The target was a MutT/Nudix family protein from Geomicrobium.

Target sequence: MSQQKVTAYITREYAGETQLLTLTSEDTNWAGVEVPGGTVDPGETLEQALYREIAEESGICKNQLTLVKYLGHNTYQSRTTQEIMIRHNYHLIFTGDSKHVFTHSVESNDIDHGWLYHYEWKTIYNKHVIKLADKLQPGLVELYKLL

Starting minibinder: MTLREKLEKIVELLKGTIESGDKKAAERKLLKTLAAYIKDFKENDEPTATEADKKAVDLMEIIFDDARDHKRPGMPDRMLRILIANIEKFLAEN

Here is the predicted structure of the unmutated complex.
């Protein structure tokens, strides 16, 4: 059965630069740089899942965000079962106050509860190329087309 | 622990997940164990790793990804059995 996922490419304007919210984890530091996201639960819309995952993983609430654009989707197959995975990518603008770096312990009712994420706002301007984990890079490419 | 012993432990956890009355708790333990084993390899063993060692760790990374991709309702038993068979084949060949 196909699984649907949502991914949040959250930007802000800071000191004349556009920055992307990124994360890493000490528990899985080998997995690379990521952005908030996760699996859509049964009965959720994509937007419901999007805001839930952002809140669980970063602590950022819906009232601090403006959903700007659906960036499209990308697909991949499980290396085990050939099951199709569908990742829906979204651009949001952060409108709250945030430190350049912060930490958040994941608050979920799932297998990732309690994992510690380290967040950083990284400049995405053309001379500071951000490299994300492979599955997340396509959404960033789409975001770049809009900036 | 050797990579062989780690893979044998992972097989034990996968079998336990199939039989568990609380699959979420079983998968949480599996995911935590996988993360620790992969991290240990990347930090301590990778510079001297053989190609077989790298394949063993790749199997662990595949399972980690599958678990994250199937959070709800979790990995189906069919997938768990395929993962077990893949590890057991690797252990027999290496």
């Amino acid at each position: 059965m196909s699984q649907q996922k949502v991914t949040a490419y959250i930007t802000r304007e800071y000191a004349g630069e556009t920055q992307l919210l990124t994360l890493t984890s000490e528990d899985t530091n080998w997995a690379g740089v990521e952005v908030p996201g996760g699996t859509v639960d049964p009965g959720e819309t994509l937007e419901q899942a999007l805001y839930r995952e952002i809140a669980e993983e970063s602590g950022i609430c819906k009232n601090q965000l403006t959903l700007v654009k659906y960036l499209g989707h990308n697909t991949y197959q499980s290396r085990t079962t050939q099951e199709i995975m569908i990742r829906h990518n979204y651009h949001l603008i952060f409108t709250g106050d945030s430190k350049h770096v912060f930490t958040h312990s994941v608050e979920s009712n799932d297998i990732d509860h309690g994992w510690l994420y380290h967040y950083e706002w990284k400049t995405i301007y053309n001379k500071h190329v951000i490299k994300l984990a492979d599955k997340l890079q396509p959404g960033l490419v789409e975001l770049y087309k809009l900036l | 622990m050797t990579l062989r012993e780690k893979l044998e432990k992972i097989v034990e956890l996968l079998k336990g997940t199939i039989e568990s009355g609380d699959k979420k708790a079983a998968e949480r333990k599996l995911l935590k164990t996988l993360a620790a084993y992969i991290k240990d390899f990347k930090e301590n063993d990778e510079p001297t790793a053989t190609e077989a060692d790298k394949k063993a760790v790749d199997l662990m990374e595949i399972i980690f990804d599958d678990a994250r991709d199937h959070k709800r309702p979790g990995m189906p038993d069919r997938m768990l059995r395929i993962l077990i068979a893949n590890i057991e084949k690797f252990l027999a060949e290496n």

Nothing was measured experimentally; all structures and effects on binding were computed.

The first variant, R28N/K71F, was predicted to leave binding essentially as it was. In the binder's second helix, N28 took a backbone hydrogen bond with target I111, where arginine had bonded to D110. In the third helix, F71 gave up salt bridges to target E53 and D112 and lay against I111, D112 and W115. Nonpolar contact may have compensated for the lost charge pairing. The starting design remained the reference.

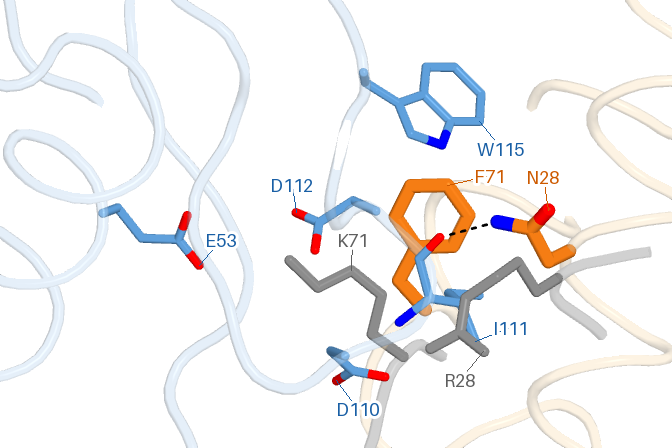
K71F and R28N beside target E53, D110, I111, D112 and W115, with old side chains gray, new ones orange and target residues blue. Throughout, dashed lines are the polar contacts of just the one model drawn; the text follows the consensus of the predictions, so the two can differ.

Substituting R28K/K39V/D58G gave a weaker binder in the model. K28 and V39 still touched target I111 and W30, respectively, but lost hydrogen bonds to the backbone of D110 and E26. Glycine removed the salt bridge to target R79 and may also have loosened the third helix. Each edit thus cost a polar contact.

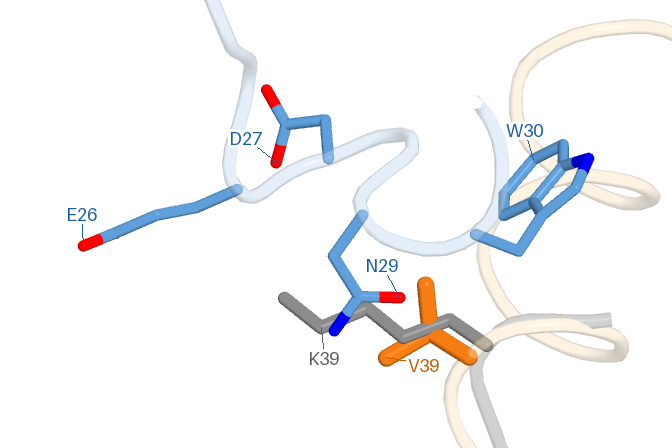
K39V with target E26, D27, N29 and W30.

R68I/L83W was predicted to bind more loosely than the reference. I68 exchanged a salt bridge with target E34 for contact with W115, and binder K71 lost its pairing with target E53. In the fourth helix, W83 added a hydrogen bond to target T80, which apparently did not repay those losses.

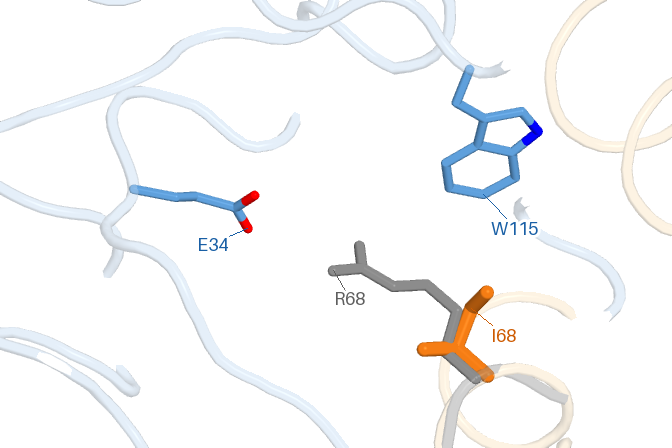
R68I with target E34 and W115.

Compared with the reference, Y37F/I63V/H70Y was predicted to be the stronger binder. Positions 37 and 63 had no lasting contact with the target before or after. H70 had rested only on target Q3, whereas the longer tyrosine also reached M85 and E83, hydrogen bonding to the latter. This wider coverage of the target's strands was the likeliest cause, although it was not tested alone. The variant became the reference.

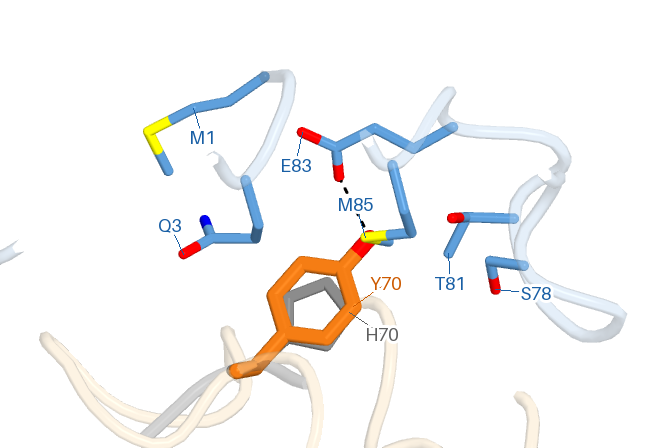
H70Y with target Q3, E83, M85 and their neighbours.

With E43Y/R68K/I82F, predicted binding suffered. Y43 only grazed target N29 and W30, and F82 met T80 as isoleucine had. The clearest change was at binder position 68, where lysine kept the positive charge but not the salt bridge to target E34, perhaps for want of arginine's reach.

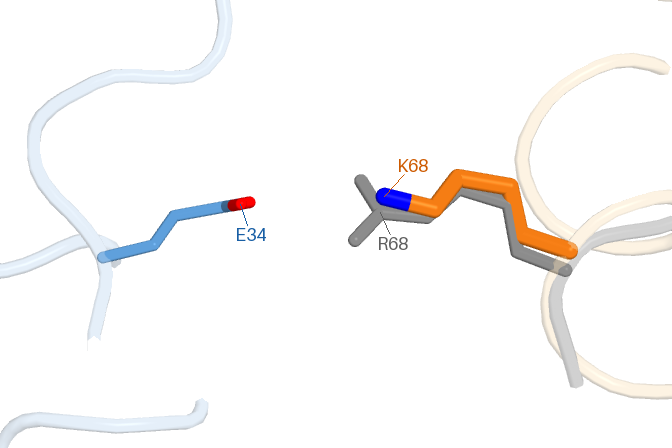
R68K with target E34.

For K24Y/D69Q, the model indicated a loss in affinity. Y24 extended backbone hydrogen bonding along the target's N109 to I111 loop. However, D69 had paired with target K5 and K135, hydrogen bonded to Y76 and sat against M85, and glutamine merely brushed these residues. A negative charge between the lysines was probably worth more than the gains at the loop.

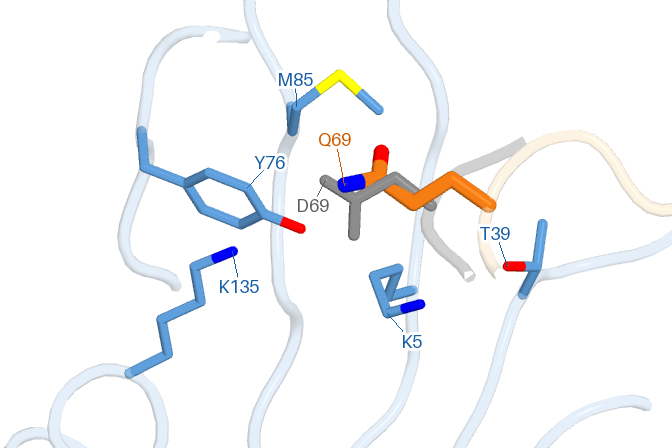
D69Q with target K5, T39, Y76, M85 and K135.

The predicted effect of K39R/R72Q/M79Q was to weaken binding. R39 added a backbone hydrogen bond to target D27, while Q79 kept contact with T81 but left T80. Neutral Q72 forfeited salt bridges to target D41 and D110, plausibly the main cost, even though it also removed a like charge near R52.

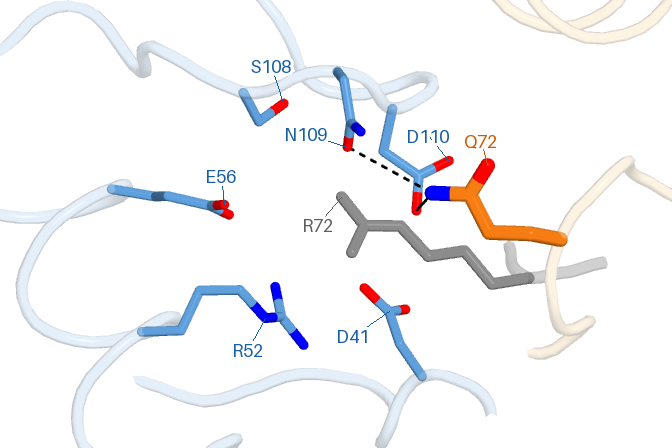
R72Q with target D41, R52, E56 and S108 to D110.

Introducing E27I/D58S/D66E produced a weaker predicted binder. I27 settled against target I111, and the longer E66 hydrogen bonded along S78 to T80, where aspartate had bonded only to T80. Against this, S58 lost the salt bridge to target R79, and binder L31 left target W115. Additional hydrogen bonds did not guarantee a better variant.

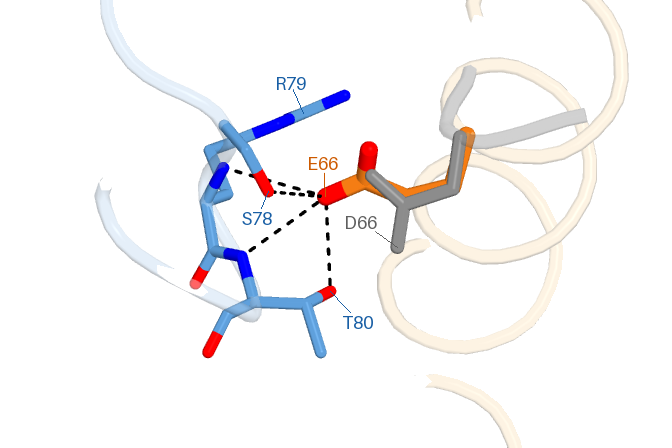
D66E with target S78, R79 and T80.

A35E/D65Y was modelled as the looser binder. Both original residues had been marginal to the interface. Y65 reached target W30 and E35 reached T28, but the glutamate also brought its charge close to target D27. That repulsion may have outweighed the new contacts, including a salt bridge from binder K32 to the same aspartate.

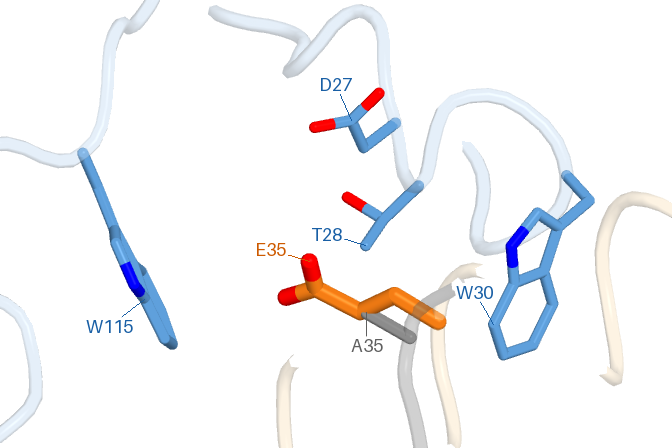
A35E with target D27, T28, W30 and W115.

Relative to the reference, K39H/F64Y was predicted to bind about equally well. Y64 lay against target T28 and W30 just as phenylalanine had. H39 lost the hydrogen bond to the target's E26 backbone, and binder D69 its salt bridge to target K5. The contacts did not explain why these losses were tolerated, and the reference was retained.

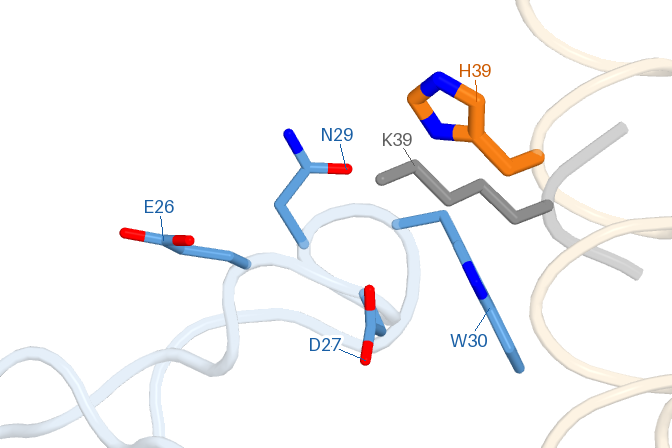
K39H with target E26, D27, N29 and W30.

In the case of K39Q/D66G/K71Q, computed binding declined. Q39 moved its backbone hydrogen bond from target E26 to W30. G66 abandoned target T80, and Q71 stayed against D110 and I111 without the salt bridge to D112. Binder D69 also parted from target K5, suggesting a wider loosening of the third helix's hold.

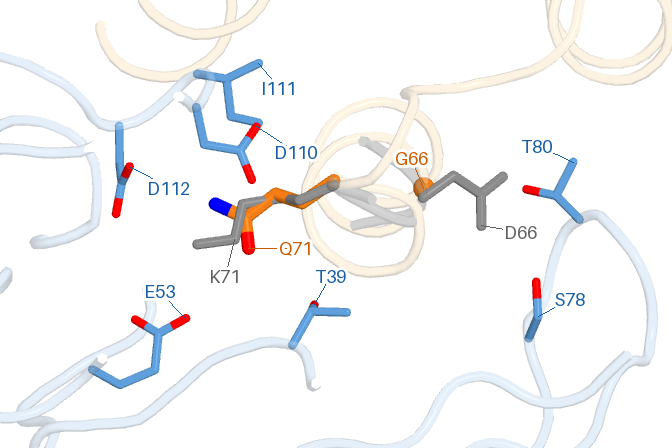
K71Q and D66G with target T39, E53, S78, T80 and D110 to D112.

The prediction for I38L/D66S/A67M was a large loss in affinity. Locally, little seemed amiss: L38 still met target W30, S66 still hydrogen bonded to T80, and M67 gained contact with I111. Binder D69, however, lost its close fit against target K5 and Y76. The bulkier methionine may have displaced the helix, but the contacts hardly accounted for so large a change.

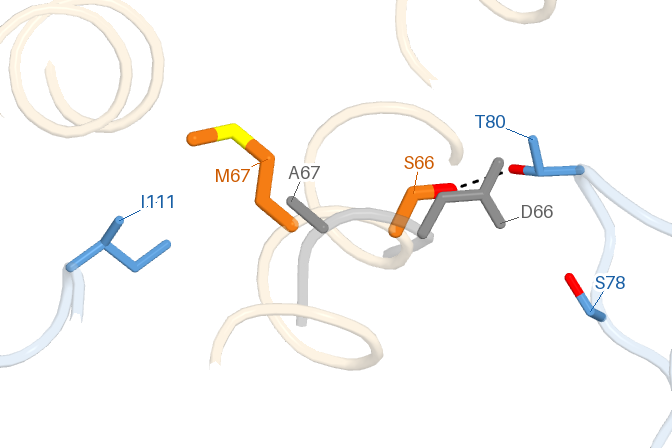
D66S and A67M with target S78, T80 and I111.

L31K/D66Y was predicted to weaken binding severely. L31 had lain against target I111 and W115, and D66 had hydrogen bonded to T80. The variant could not be placed on the target with any confidence, so no new contacts could be read, nor the two edits distinguished.

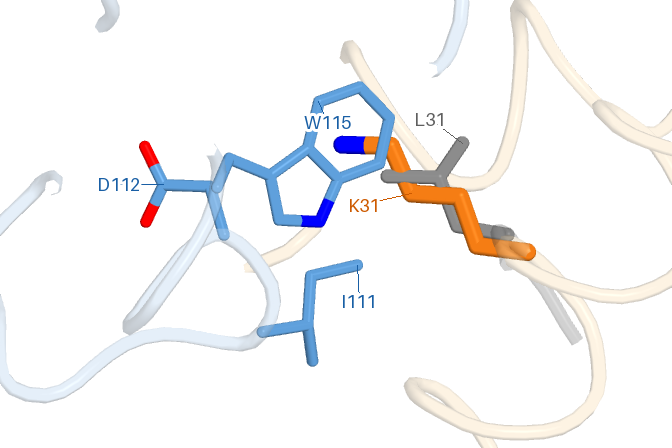
L31K with target I111, D112 and W115.

Exchanging two residues in E12A/L83Q yielded a stronger predicted binder. Position 12, in the first helix, stayed clear of the target, and Q83 drew back from target T80, which leucine had contacted. Elsewhere, binder K24 paired with target D110, binder D66 bonded to target S78, and binder D69 moved its backbone hydrogen bond from target K5 to T39. Any benefit was probably indirect, through a small change in seating. Both edits were carried forward.

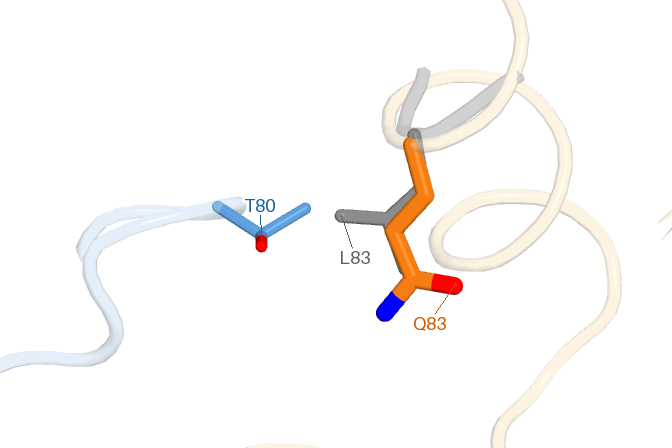
L83Q with target T80.

L31K/P73T was computed to bind more tightly than the reference. K31 preserved leucine's contacts with target I111 and W115 and added a salt bridge to D112, as suits a long aliphatic chain ending in a charge. T73 reached target P42, where proline had made no lasting contact, and binder K71 gained a pairing with target E57. This variant became the reference. It also suggested that D66Y had caused the earlier collapse, although the backgrounds differed.

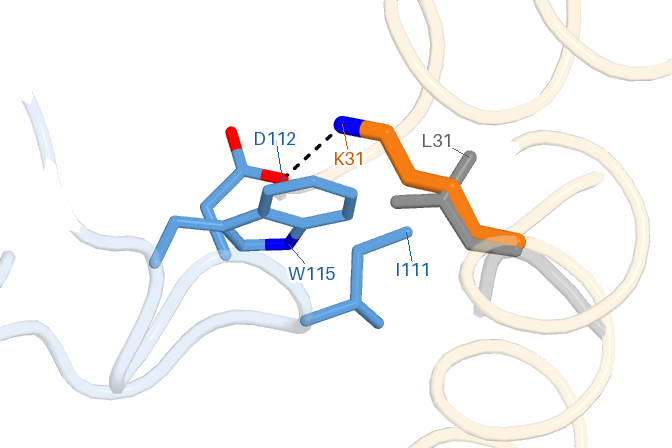
L31K with target I111, D112 and W115.

Against the new reference, I62D/I82L was predicted to be an equally good binder. D62 stayed beside target R79 and formed a salt bridge with it, while L82 took over isoleucine's contact with T80. The charge pair may only have repaid the cost of stripping water from the aspartate. Neither edit was kept.

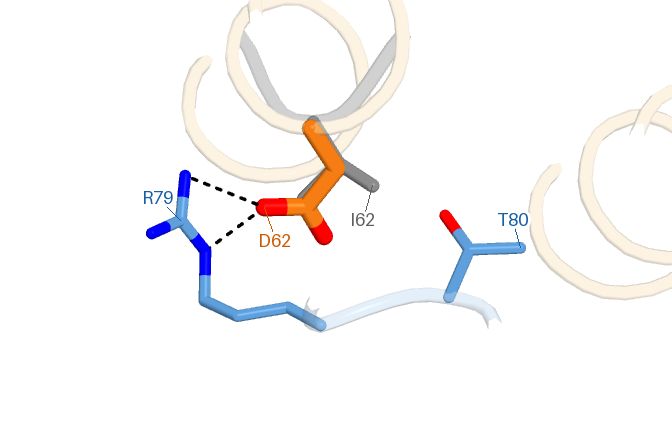
I62D with target R79 and T80.

Under R68M/R72K, modelled binding deteriorated. R68 had by then lost its pairing with target E34 and lay near the like charge of K135, which methionine relieved while making little contact. K72 kept salt bridges to target D41 and D110, traded E56 for E53, and lost the hydrogen bond to N109. Binder K31 also lost its bridge to target D112. Charge alone was seemingly not enough at position 72, though M68 may have shared responsibility.

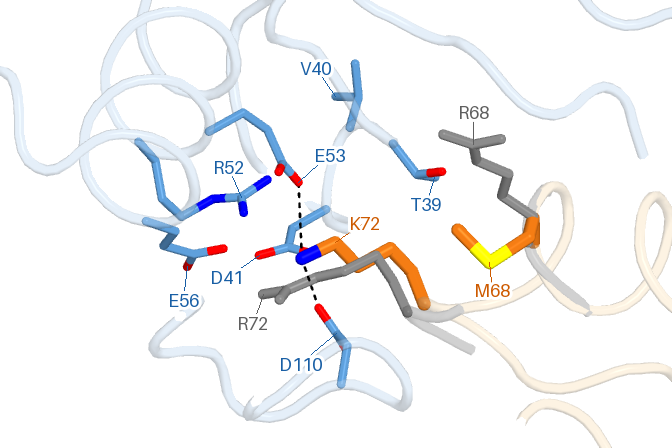
R72K and R68M with target T39, D41, R52, E53, E56 and D110.

For E27M/I62V/R78M, the expected result was lower affinity. M27 and V62 maintained contact with target I111 and R79, respectively, and M78 lost only a faint touch on T81. Binder T73 separated from target P42, but these modest changes offered no clear explanation.

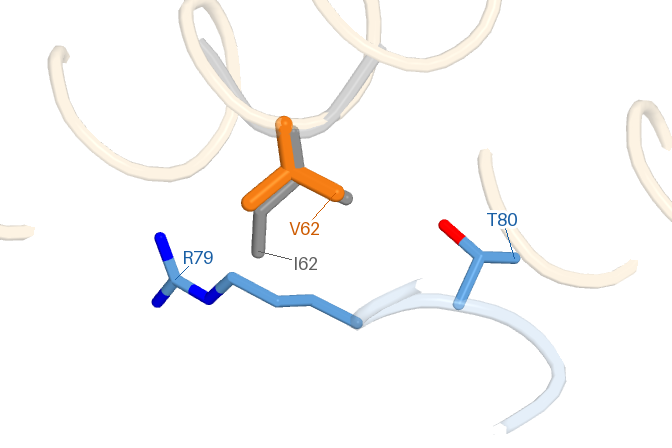
I62V with target R79 and T80.

The best design overall therefore combined E12A, L31K, Y37F, I63V, H70Y, P73T and L83Q. It was predicted to bind far better than the starting design, with a confidently modelled interface.

Final sequence: MTLREKLEKIVALLKGTIESGDKKAAERKLKKTLAAFIKDFKENDEPTATEADKKAVDLMEIVFDDARDYKRTGMPDRMLRIQIANIEKFLAEN

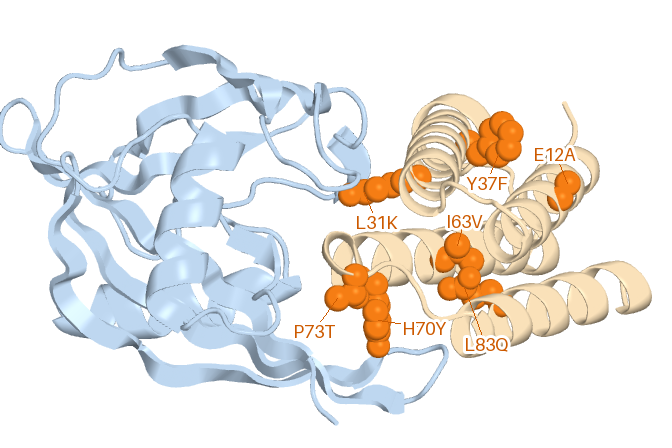
The final complex, with the target pale blue, the binder pale orange and side chains that differ from the start as orange spheres.

The predictions favored an interface centred on the binder's third helix. This called for aspartate at 69 facing target K5 and Y76, tyrosine at 70 across Q3, E83 and M85, and arginine at 72 among D41, E56 and D110. Lysine at 71 engaged the neighbouring acidic residues, although a variant with phenylalanine there fared as well. Aspartates at 58 and 66 served the target's S78 to T80 segment, and threonine at 73 reached P42. On the second helix, K24, R28 and K31 held the target's N109 to W115 stretch with polar tips and aliphatic stems. Binder I38, K39, K42 and the aromatic residue at 64 gathered around target W30.

The predictions disfavored variants that neutralized binder D58, D69 or R72, replaced D66 or R68, enlarged A67, or placed an acid beside target D27. Because edits always came in groups, these preferences remain inferences, but new contacts seldom appeared to compensate for disturbing the third helix's charged ones.